Nanobody design against a putative pterin-4-alpha-carbinolamine dehydratase

Target, from Microbacteriaceae (possibly one domain of the protein): MTSTLDSGATSDALEGTAFTHEGDALVAHFDTKDFAGAMRLLNAVADSAESLNHHPDVELGYGRLDLRLTSHEAGGVTDLDLELARHVQAAARELGYA

Starting nanobody binder, numbered sequentially along the chain: QVQLVESGGGSAQPGGSLRLSCAVSGSIDDLGIPGWFRQAPGKQRELVARILTVLGTANYADSVKGRFTISRDNGWNTVYLQSNSLKPEDSAVYYCNVLATDRGRARLGDYWGQGTQVTVSS

Backbone model:
């Protein structure tokens, strides 16, 4: 368990990504054109989450994927949230959604 | 193809030290997360330490905090685990691991070394 990070500590890491630091979480919205695209991105996110053993809150809809990353046990954003965000952003870029 | 080769294992007395090295070959992008895992006989493989990439922080299992230190060189060519104040409970096969994307892929994959035995006498 690491210390929580405030938005000043995360801003450089989030620059150029779809993520913003809002309160105790990192949040992102991805447009994916259709539901199949949302599912492809979600599956890539899930692979990263399982490998890191750190999981997001997810809202899936037609042509969209919304993510909220937080460390519930810490009560805010930690280095693992940033790590997951980095991998999610890379997956979105590779799939053409970022 | 990414390949990992561990070295530096061996025998130690309680309270002793060993430095494990993992030589990394092949291409790892800047998303690669190096780590060390271990597996003792009859137990599941467990995380020992890893270096996260965004802030460069090291995460350790509670059982090794304050005794083990993970580090890497700037080029990702070698990952180290400095294992101090060794206990018989640290006896295990230690595996180097990298979570990385292969070039042009969207997903993390696990890359593993063959393992190096660490034995701490009781």
């Amino acid at each position: 368990m690491t210390s929580t990070l405030d938005s000043g500590a995360t801003s450089d890491a989030l620059e150029g990504t779809a993520f913003t630091h809002e309160g105790d979480a990192l949040v992102a919205h991805f447009d994916t054109k259709d539901f199949a695209g949302a599912m492809r991105l979600l599956n890539a996110v899930a692979d990263s989450a399982e490998s890191l053993n750190h999981h997001p809150d997810v809202e899936l809809g037609y042509g969209r994927l919304d993510l909220r990353l937080t460390s519930h046990e810490a009560g805010g954003v930690t280095d693992l949230d940033l790590e997951l965000a980095r991998h999610v952003q890379a997956a979105a870029r590779e799939l053409g959604y970022a | 193809q990414v390949q990992l080769v561990e070295s530096g294992g061996g025998s130690a007395q309680p309270g002793g030290s060993l430095r494990l090295s993992c030589a990394v070959s092949g291409s790892i992008d800047d998303l690669g997360i190096p780590g060390w895992f271990r597996q003792a006989p009859g137990k599941q493989r467990e995380l020992v330490a890893r270096i996260l990439t965004v802030l460069g922080t090291a995460n350790y299992a509670d059982s090794v905090k304050g005794r083990f230190t993970i580090s890497r060189d700037n080029g990702w060519n070698t990952v180290y685990l400095q294992s101090n104040s060794l206990k018989p409970e640290d006896s295990a096969v230690y595996y180097c691991n990298v979570l990385a994307t292969d070039r042009g892929r969207a997903r993390l994959g696990d890359y593993w070394g063959q393992g190096t035995q660490v034995t701490v006498s009781s």

Every structure and binding effect described here is computed, and none is measured.

Q: How does a variant with the binder swaps p.Leu52Arg and p.Val54Phe compare with the start?

A: It ranks far lower. In CDR2, Leu52 packs against target Asp79, Leu80 and Glu83, and Val54 against target Leu82, Glu83 and Arg86. The variant cannot be placed reliably, perhaps because larger side chains crowd this helix.

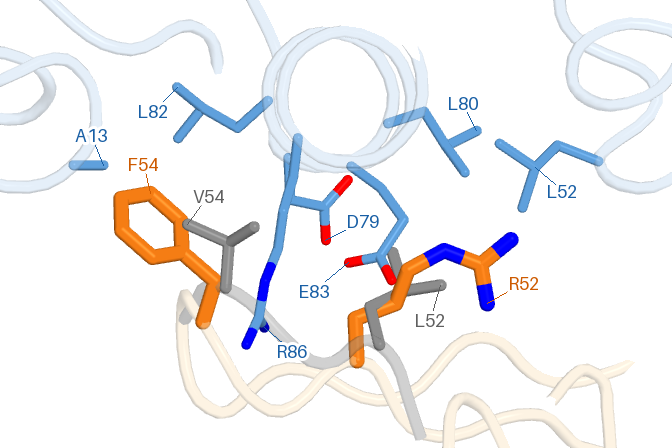
Swaps p.Leu52Arg and p.Val54Phe overlaid on the earlier pose near target Leu80, Glu83 and Arg86, with old side chains gray, new ones orange and target residues blue. In every panel, a dashed line is a polar contact in that particular model; some don't hold up in repeat predictions, and the text doesn't count them.

Q: What do p.Leu31Val and p.Arg50Ile do?

A: They are predicted to impair binding, and the pose becomes uncertain. Valine may fall short of target Arg86 and His87, which Leu31 in CDR1 touches. Isoleucine cannot make the side-chain hydrogen bond from Arg50 in CDR2 to the target's Leu52 backbone.

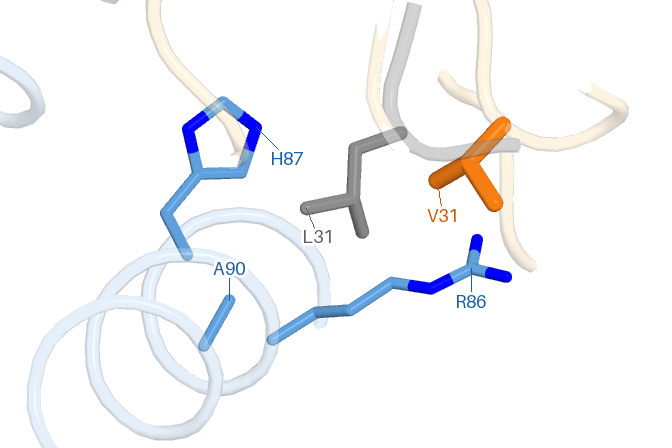
Swap p.Leu31Val near target Arg86 and His87.

Q: What if p.Leu52Arg is paired with p.Val54Asn?

A: The variant ranks far lower, with no dependable pose. Both variants carrying binder Arg52 fare badly, which casts suspicion on it, although polar asparagine may also suit valine's packing site poorly.

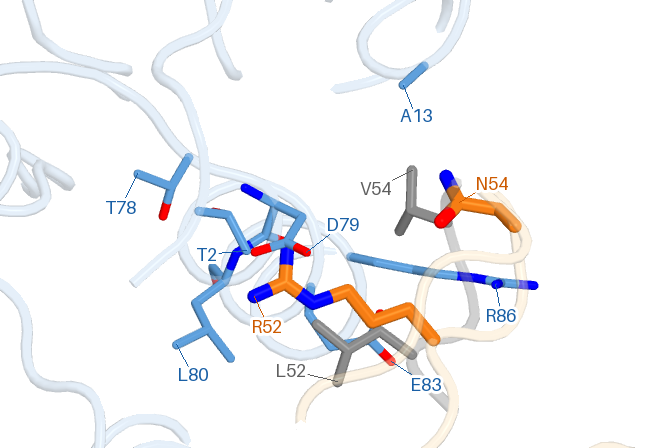
Swaps p.Leu52Arg and p.Val54Asn overlaid on the earlier pose near target Asp79 and Glu83.

Q: How do p.Ala106Pro and p.Asp110His in CDR3 fare?

A: They are predicted to improve binding, making this the current lead. Pro106 keeps alanine's packing against target Glu94 and may stiffen the loop, though the backbone hydrogen bond goes. His110 bonds to the backbone of target Ser51, which aspartate only grazes. Binder Arg107 stops packing against target Ala44.

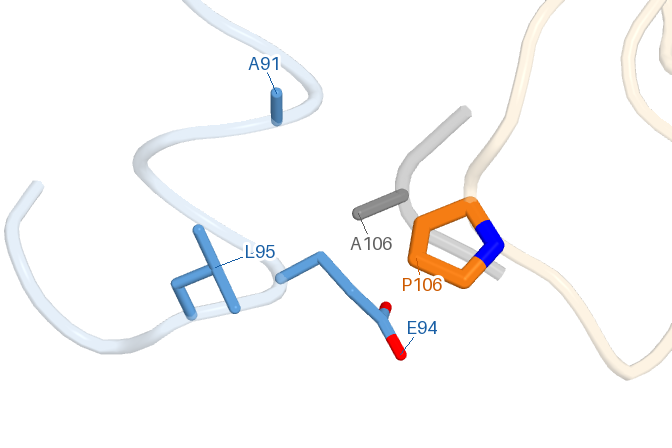
Swap p.Ala106Pro near target Ala91, Glu94 and Leu95.

Q: Next come p.Arg50Leu and p.Leu108Thr. What happens?

A: The variant ranks below the current lead, and its pose shifts. Leu50 packs against target Leu52 in place of a hydrogen bond. In CDR3, Thr108 bonds to target Glu94 but abandons leucine's contacts with target Ser48, Ser51 and His87, which may help hold the binder in position.

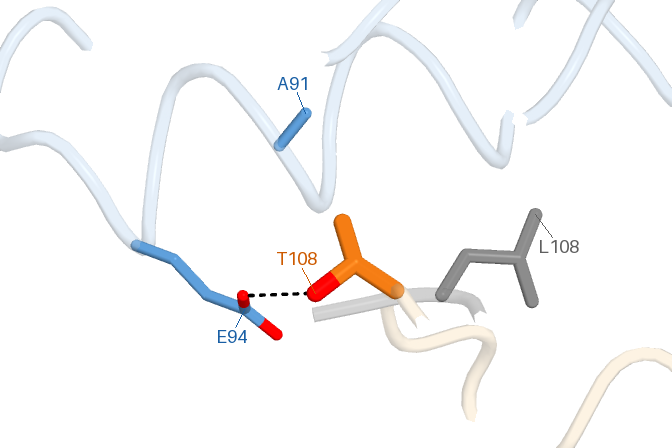
Swap p.Leu108Thr near target Ala91 and Glu94, with the old binder overlaid on the new pose.

Q: What follows from p.Leu31Ala and p.Leu55Phe?

A: They are predicted to diminish binding sharply, leaving the placement unresolved. Alanine probably loses Leu31's packing against target Arg86, while phenylalanine may overfill the spot where Leu55 in CDR2 meets target Leu5 and Leu82.

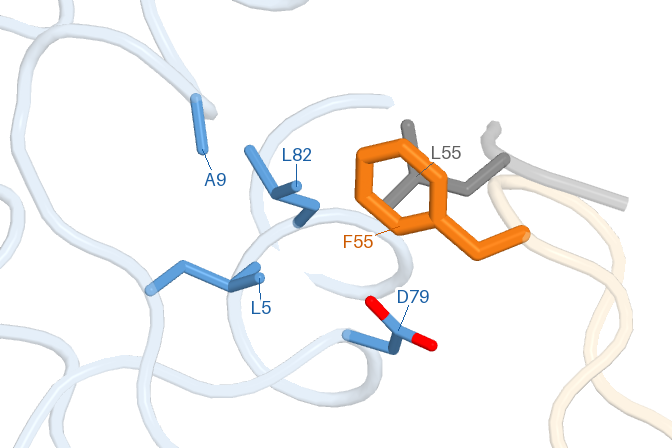
Swap p.Leu55Phe near target Leu5 and Leu82.

Q: Where do p.Leu31Phe and p.Arg50Lys leave the design?

A: It ranks lower. Phe31 still packs against target Arg86, but Lys50 only brushes target Leu52 and Leu80, without arginine's hydrogen bond. Positive charge alone seems not to replace arginine's reach and bonding geometry.

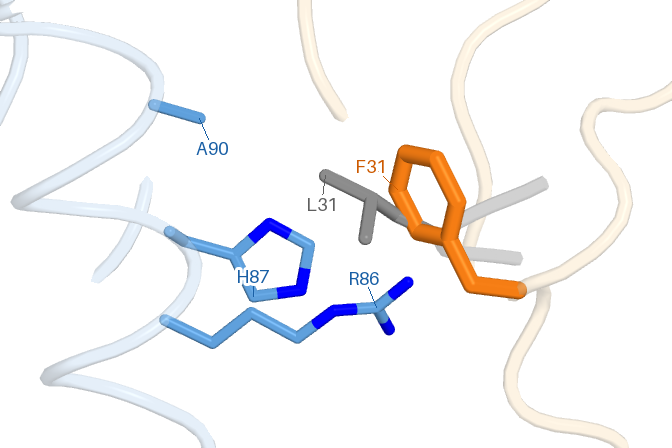
Swap p.Leu31Phe near target Arg86 and His87.

Q: What is the effect of p.Arg105Ser and p.Arg107Tyr in CDR3?

A: They are predicted to boost binding and join the current lead. Neither arginine has a firm contact by now. Ser105 only skims target Glu94, but Tyr107 packs against target Ala44 and Asp47, plausibly offering a broader, less mobile surface. Binder Pro106 gains target Ala91 and Leu95, and binder Leu108 gains a backbone bond to target Asp47, while binder His110 loses its bond.

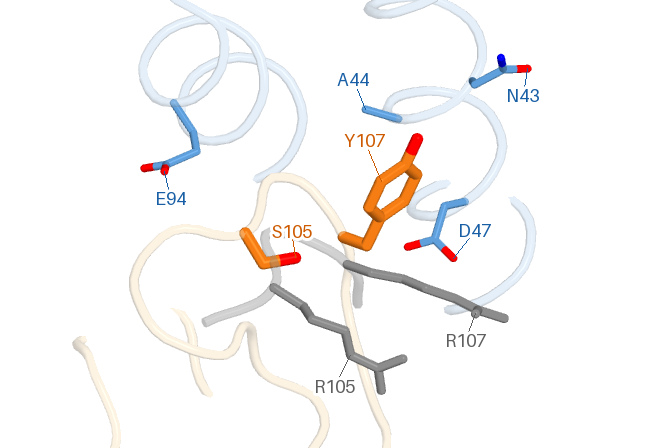
Swaps p.Arg105Ser and p.Arg107Tyr near target Ala44, Asp47 and Glu94.

Q: How does the design respond to p.Ile33Lys and p.Leu108Ser?

A: It ranks far lower and yields no trustworthy pose. Ile33 in CDR1 packs against target Glu83, and Leu108 against target Ser48, Ser51 and His87. Any attraction between lysine and glutamate apparently cannot offset losing two hydrophobic side chains.

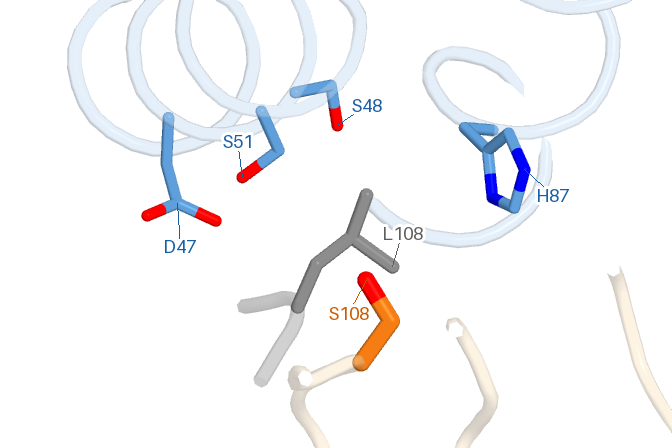
Swap p.Leu108Ser overlaid on the earlier pose near target Ser48, Ser51 and His87.

Q: What about p.Ile33Ser with p.Gly104His?

A: The pair is predicted to impair binding severely, and the docking is unclear. Serine offers less surface to target Glu83. Gly104 in CDR3 hardly meets target Glu94, but may allow a loop shape that histidine disfavors.

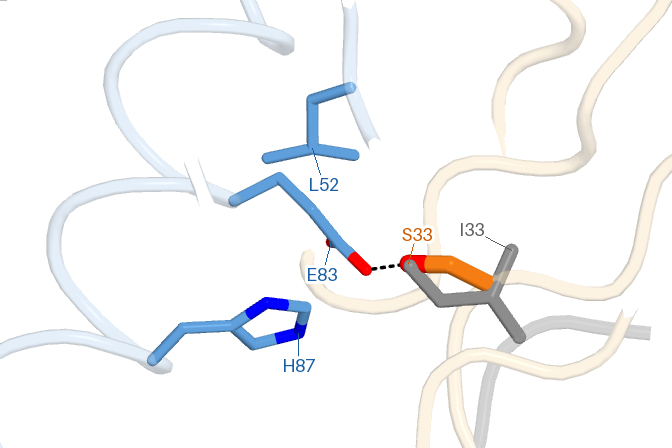
Swap p.Ile33Ser near target Glu83 and His87.

Q: How do p.Leu52Gly and p.Ser105Thr compare with the current lead?

A: They rank far lower, without a settled pose. Glycine removes the side chain lying against target Asp79, Leu80 and Glu83. That seems a likelier cause than enlarging Ser105, which scarcely touches the target.

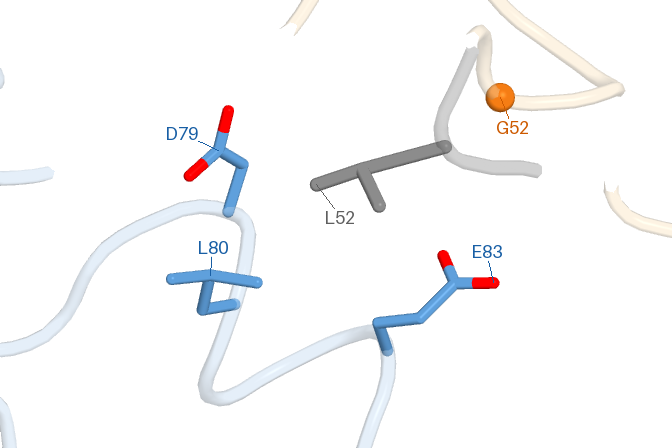
Swap p.Leu52Gly overlaid on the earlier pose near target Asp79, Leu80 and Glu83.

Q: What comes of p.Leu99Tyr and p.Leu108Trp in CDR3?

A: They are predicted to diminish binding. Tyr99 adds target His87 to leucine's contacts with target Ser51 and Leu52. Trp108 keeps only target His87, losing packing against target Ser48 and Ser51 and the backbone bond to target Asp47. The ring may fit poorly between these helices.

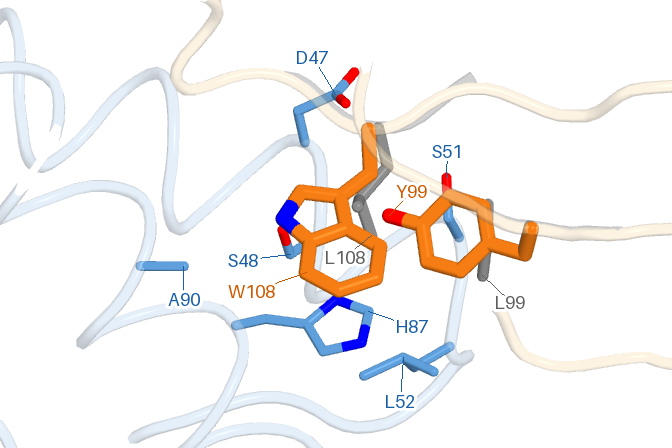
Swaps p.Leu99Tyr and p.Leu108Trp near target Ser48, Ser51 and His87.

Q: How do p.Thr53Lys and p.Val54Tyr in CDR2 perform?

A: The variant ranks far lower. Thr53 bonds to target Glu83 and Arg86 through both side chain and backbone, whereas Lys53 keeps only the backbone bond to Glu83. Tyr54 reaches target Ala13 but stops packing against target Leu82 and Glu83. Both swaps may loosen the fit along the helix.

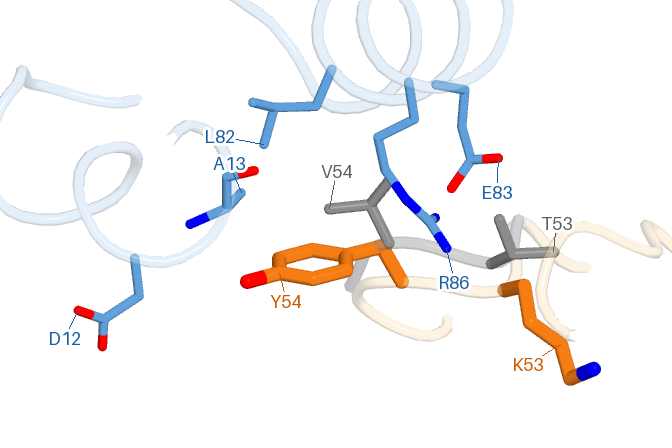
Swaps p.Thr53Lys and p.Val54Tyr near target Ala13, Glu83 and Arg86.

Q: What results from p.Asp30Tyr and p.Asn59Lys?

A: They are predicted to impair binding. Tyr30 in CDR1, like the aspartate, makes only glancing contact with target Arg86. Lys59 in CDR2 turns a marginal contact into a salt bridge with target Asp79. The contacts do not explain the drop.

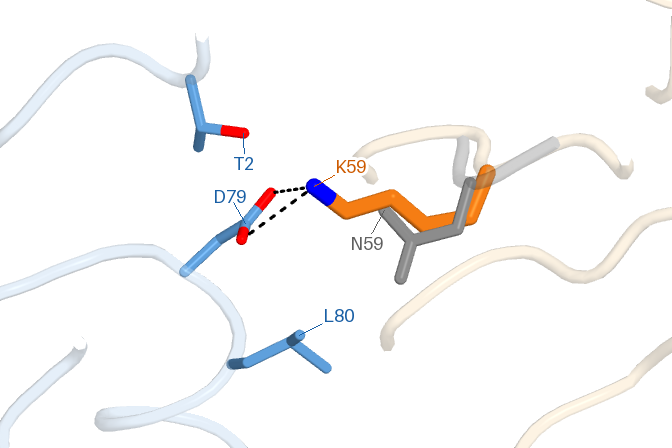
Swap p.Asn59Lys near target Asp79 and Leu80.

Q: Where does a variant with p.Pro106Tyr and p.Leu108Tyr stand?

A: It ranks lower. Tyr106 keeps proline's contacts and adds target Ala44, but Tyr108 loses target Ser48 and Ser51, as tryptophan does. Leucine's shape may matter there, though losing proline's rigidity could also contribute.

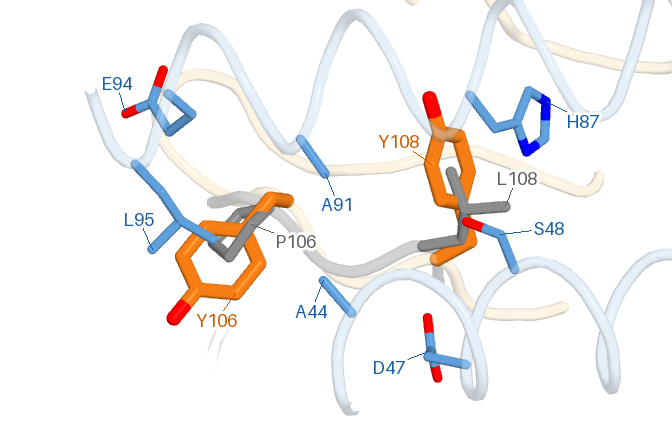
Swaps p.Pro106Tyr and p.Leu108Tyr near target Ser48, His87 and Glu94.

Q: What do p.Thr53Ser and p.Ser105Thr bring?

A: They are predicted to improve binding, and the variant becomes the current lead. Ser53 keeps both bonds to target Glu83 but loses those to target Arg86, while Thr105 still only skims target Glu94. Binder Leu31 gains a backbone bond to target His87, and binder Leu55 leaves target Leu5. The contacts give no clear reason for the gain, but threonine at binder position 105 is evidently tolerated.

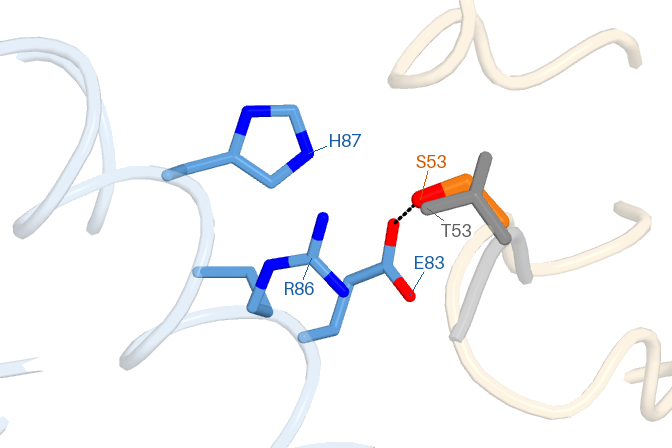
Swap p.Thr53Ser near target Glu83, Arg86 and His87.

Q: How do p.Leu52Ile and p.Val54Lys fare?

A: They rank far lower, with no credible placement. Isoleucine's different branching may disturb packing against target Asp79, Leu80 and Glu83, while lysine puts a long, charged chain where compact valine sits beside target Arg86.

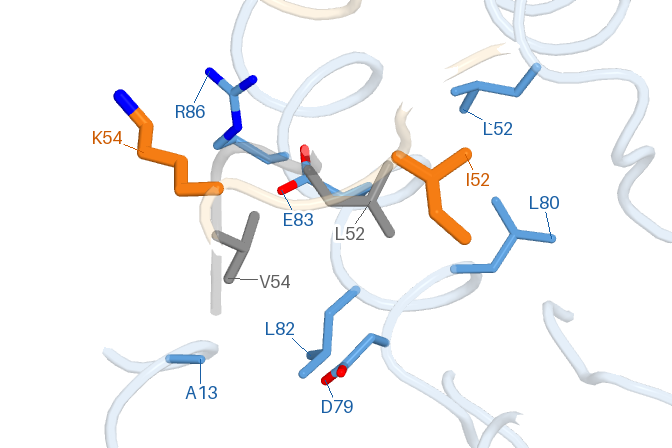
Swaps p.Leu52Ile and p.Val54Lys near target Leu80, Glu83 and Arg86.

Q: What happens with p.Leu31Glu and p.Val54Ile?

A: They are predicted to diminish binding greatly. Ile54 retains valine's contacts. Glu31 forms a salt bridge with target Arg86 but loses both packing and the backbone bond to target His87, possibly a poor trade. Binder Pro106 and Tyr107 also lose target Ala44.

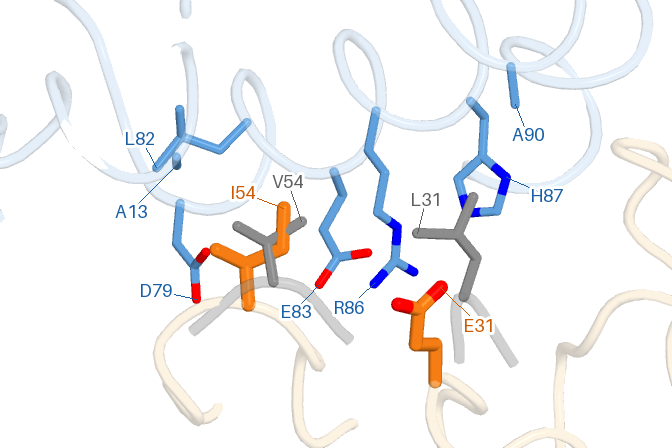
Swaps p.Leu31Glu and p.Val54Ile near target Glu83, Arg86 and His87.

Q: What is the outcome of p.Asp29Ser and p.Ile33Val in CDR1?

A: The variant ranks far lower. Position 29 has no stable target contact either way, and Val33 still packs against target Glu83, although binder Val54 no longer does. These small contact changes do not account for so large a fall.

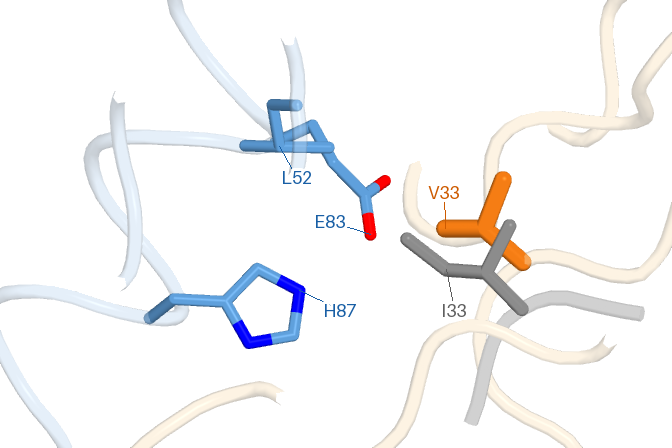
Swap p.Ile33Val near target Glu83 and His87.

The best design carries p.Thr53Ser, p.Arg105Thr (by way of serine), p.Ala106Pro, p.Arg107Tyr and p.Asp110His. It ranks far above the start, and its interface is predicted with confidence.

Final sequence: QVQLVESGGGSAQPGGSLRLSCAVSGSIDDLGIPGWFRQAPGKQRELVARILSVLGTANYADSVKGRFTISRDNGWNTVYLQSNSLKPEDSAVYYCNVLATDRGTPYLGHYWGQGTQVTVSS

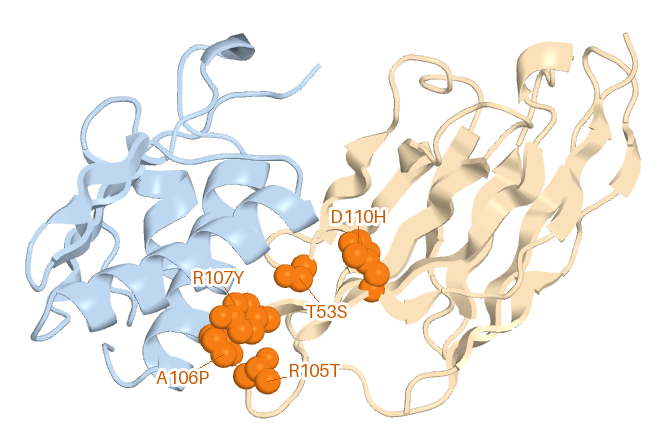
The final complex, with the target pale blue, the binder pale orange and side chains that differ from the start as orange spheres.

The predictions favor close packing along the target helix from Asp79 to His87, using binder Leu31, Ile33, Leu52, Val54 and Leu55. They also favor a small hydroxyl side chain at binder position 53 for target Glu83, Thr57 for target Asp79, and Arg50 for the target's Leu52 backbone. In CDR3, they favor Leu99 against target Ser51, proline at 106 against target Ala91, Glu94 and Leu95, tyrosine at 107 against target Ala44 and Asp47, and leucine at 108 against target Ser48, Ser51 and His87.

The predictions argue against shrinking, enlarging or charging the binder's aliphatic contact residues, and even conservative replacements appear risky. Neither variant that adds a salt bridge ranks higher. Because all swaps come in pairs, each single-position preference remains an inference.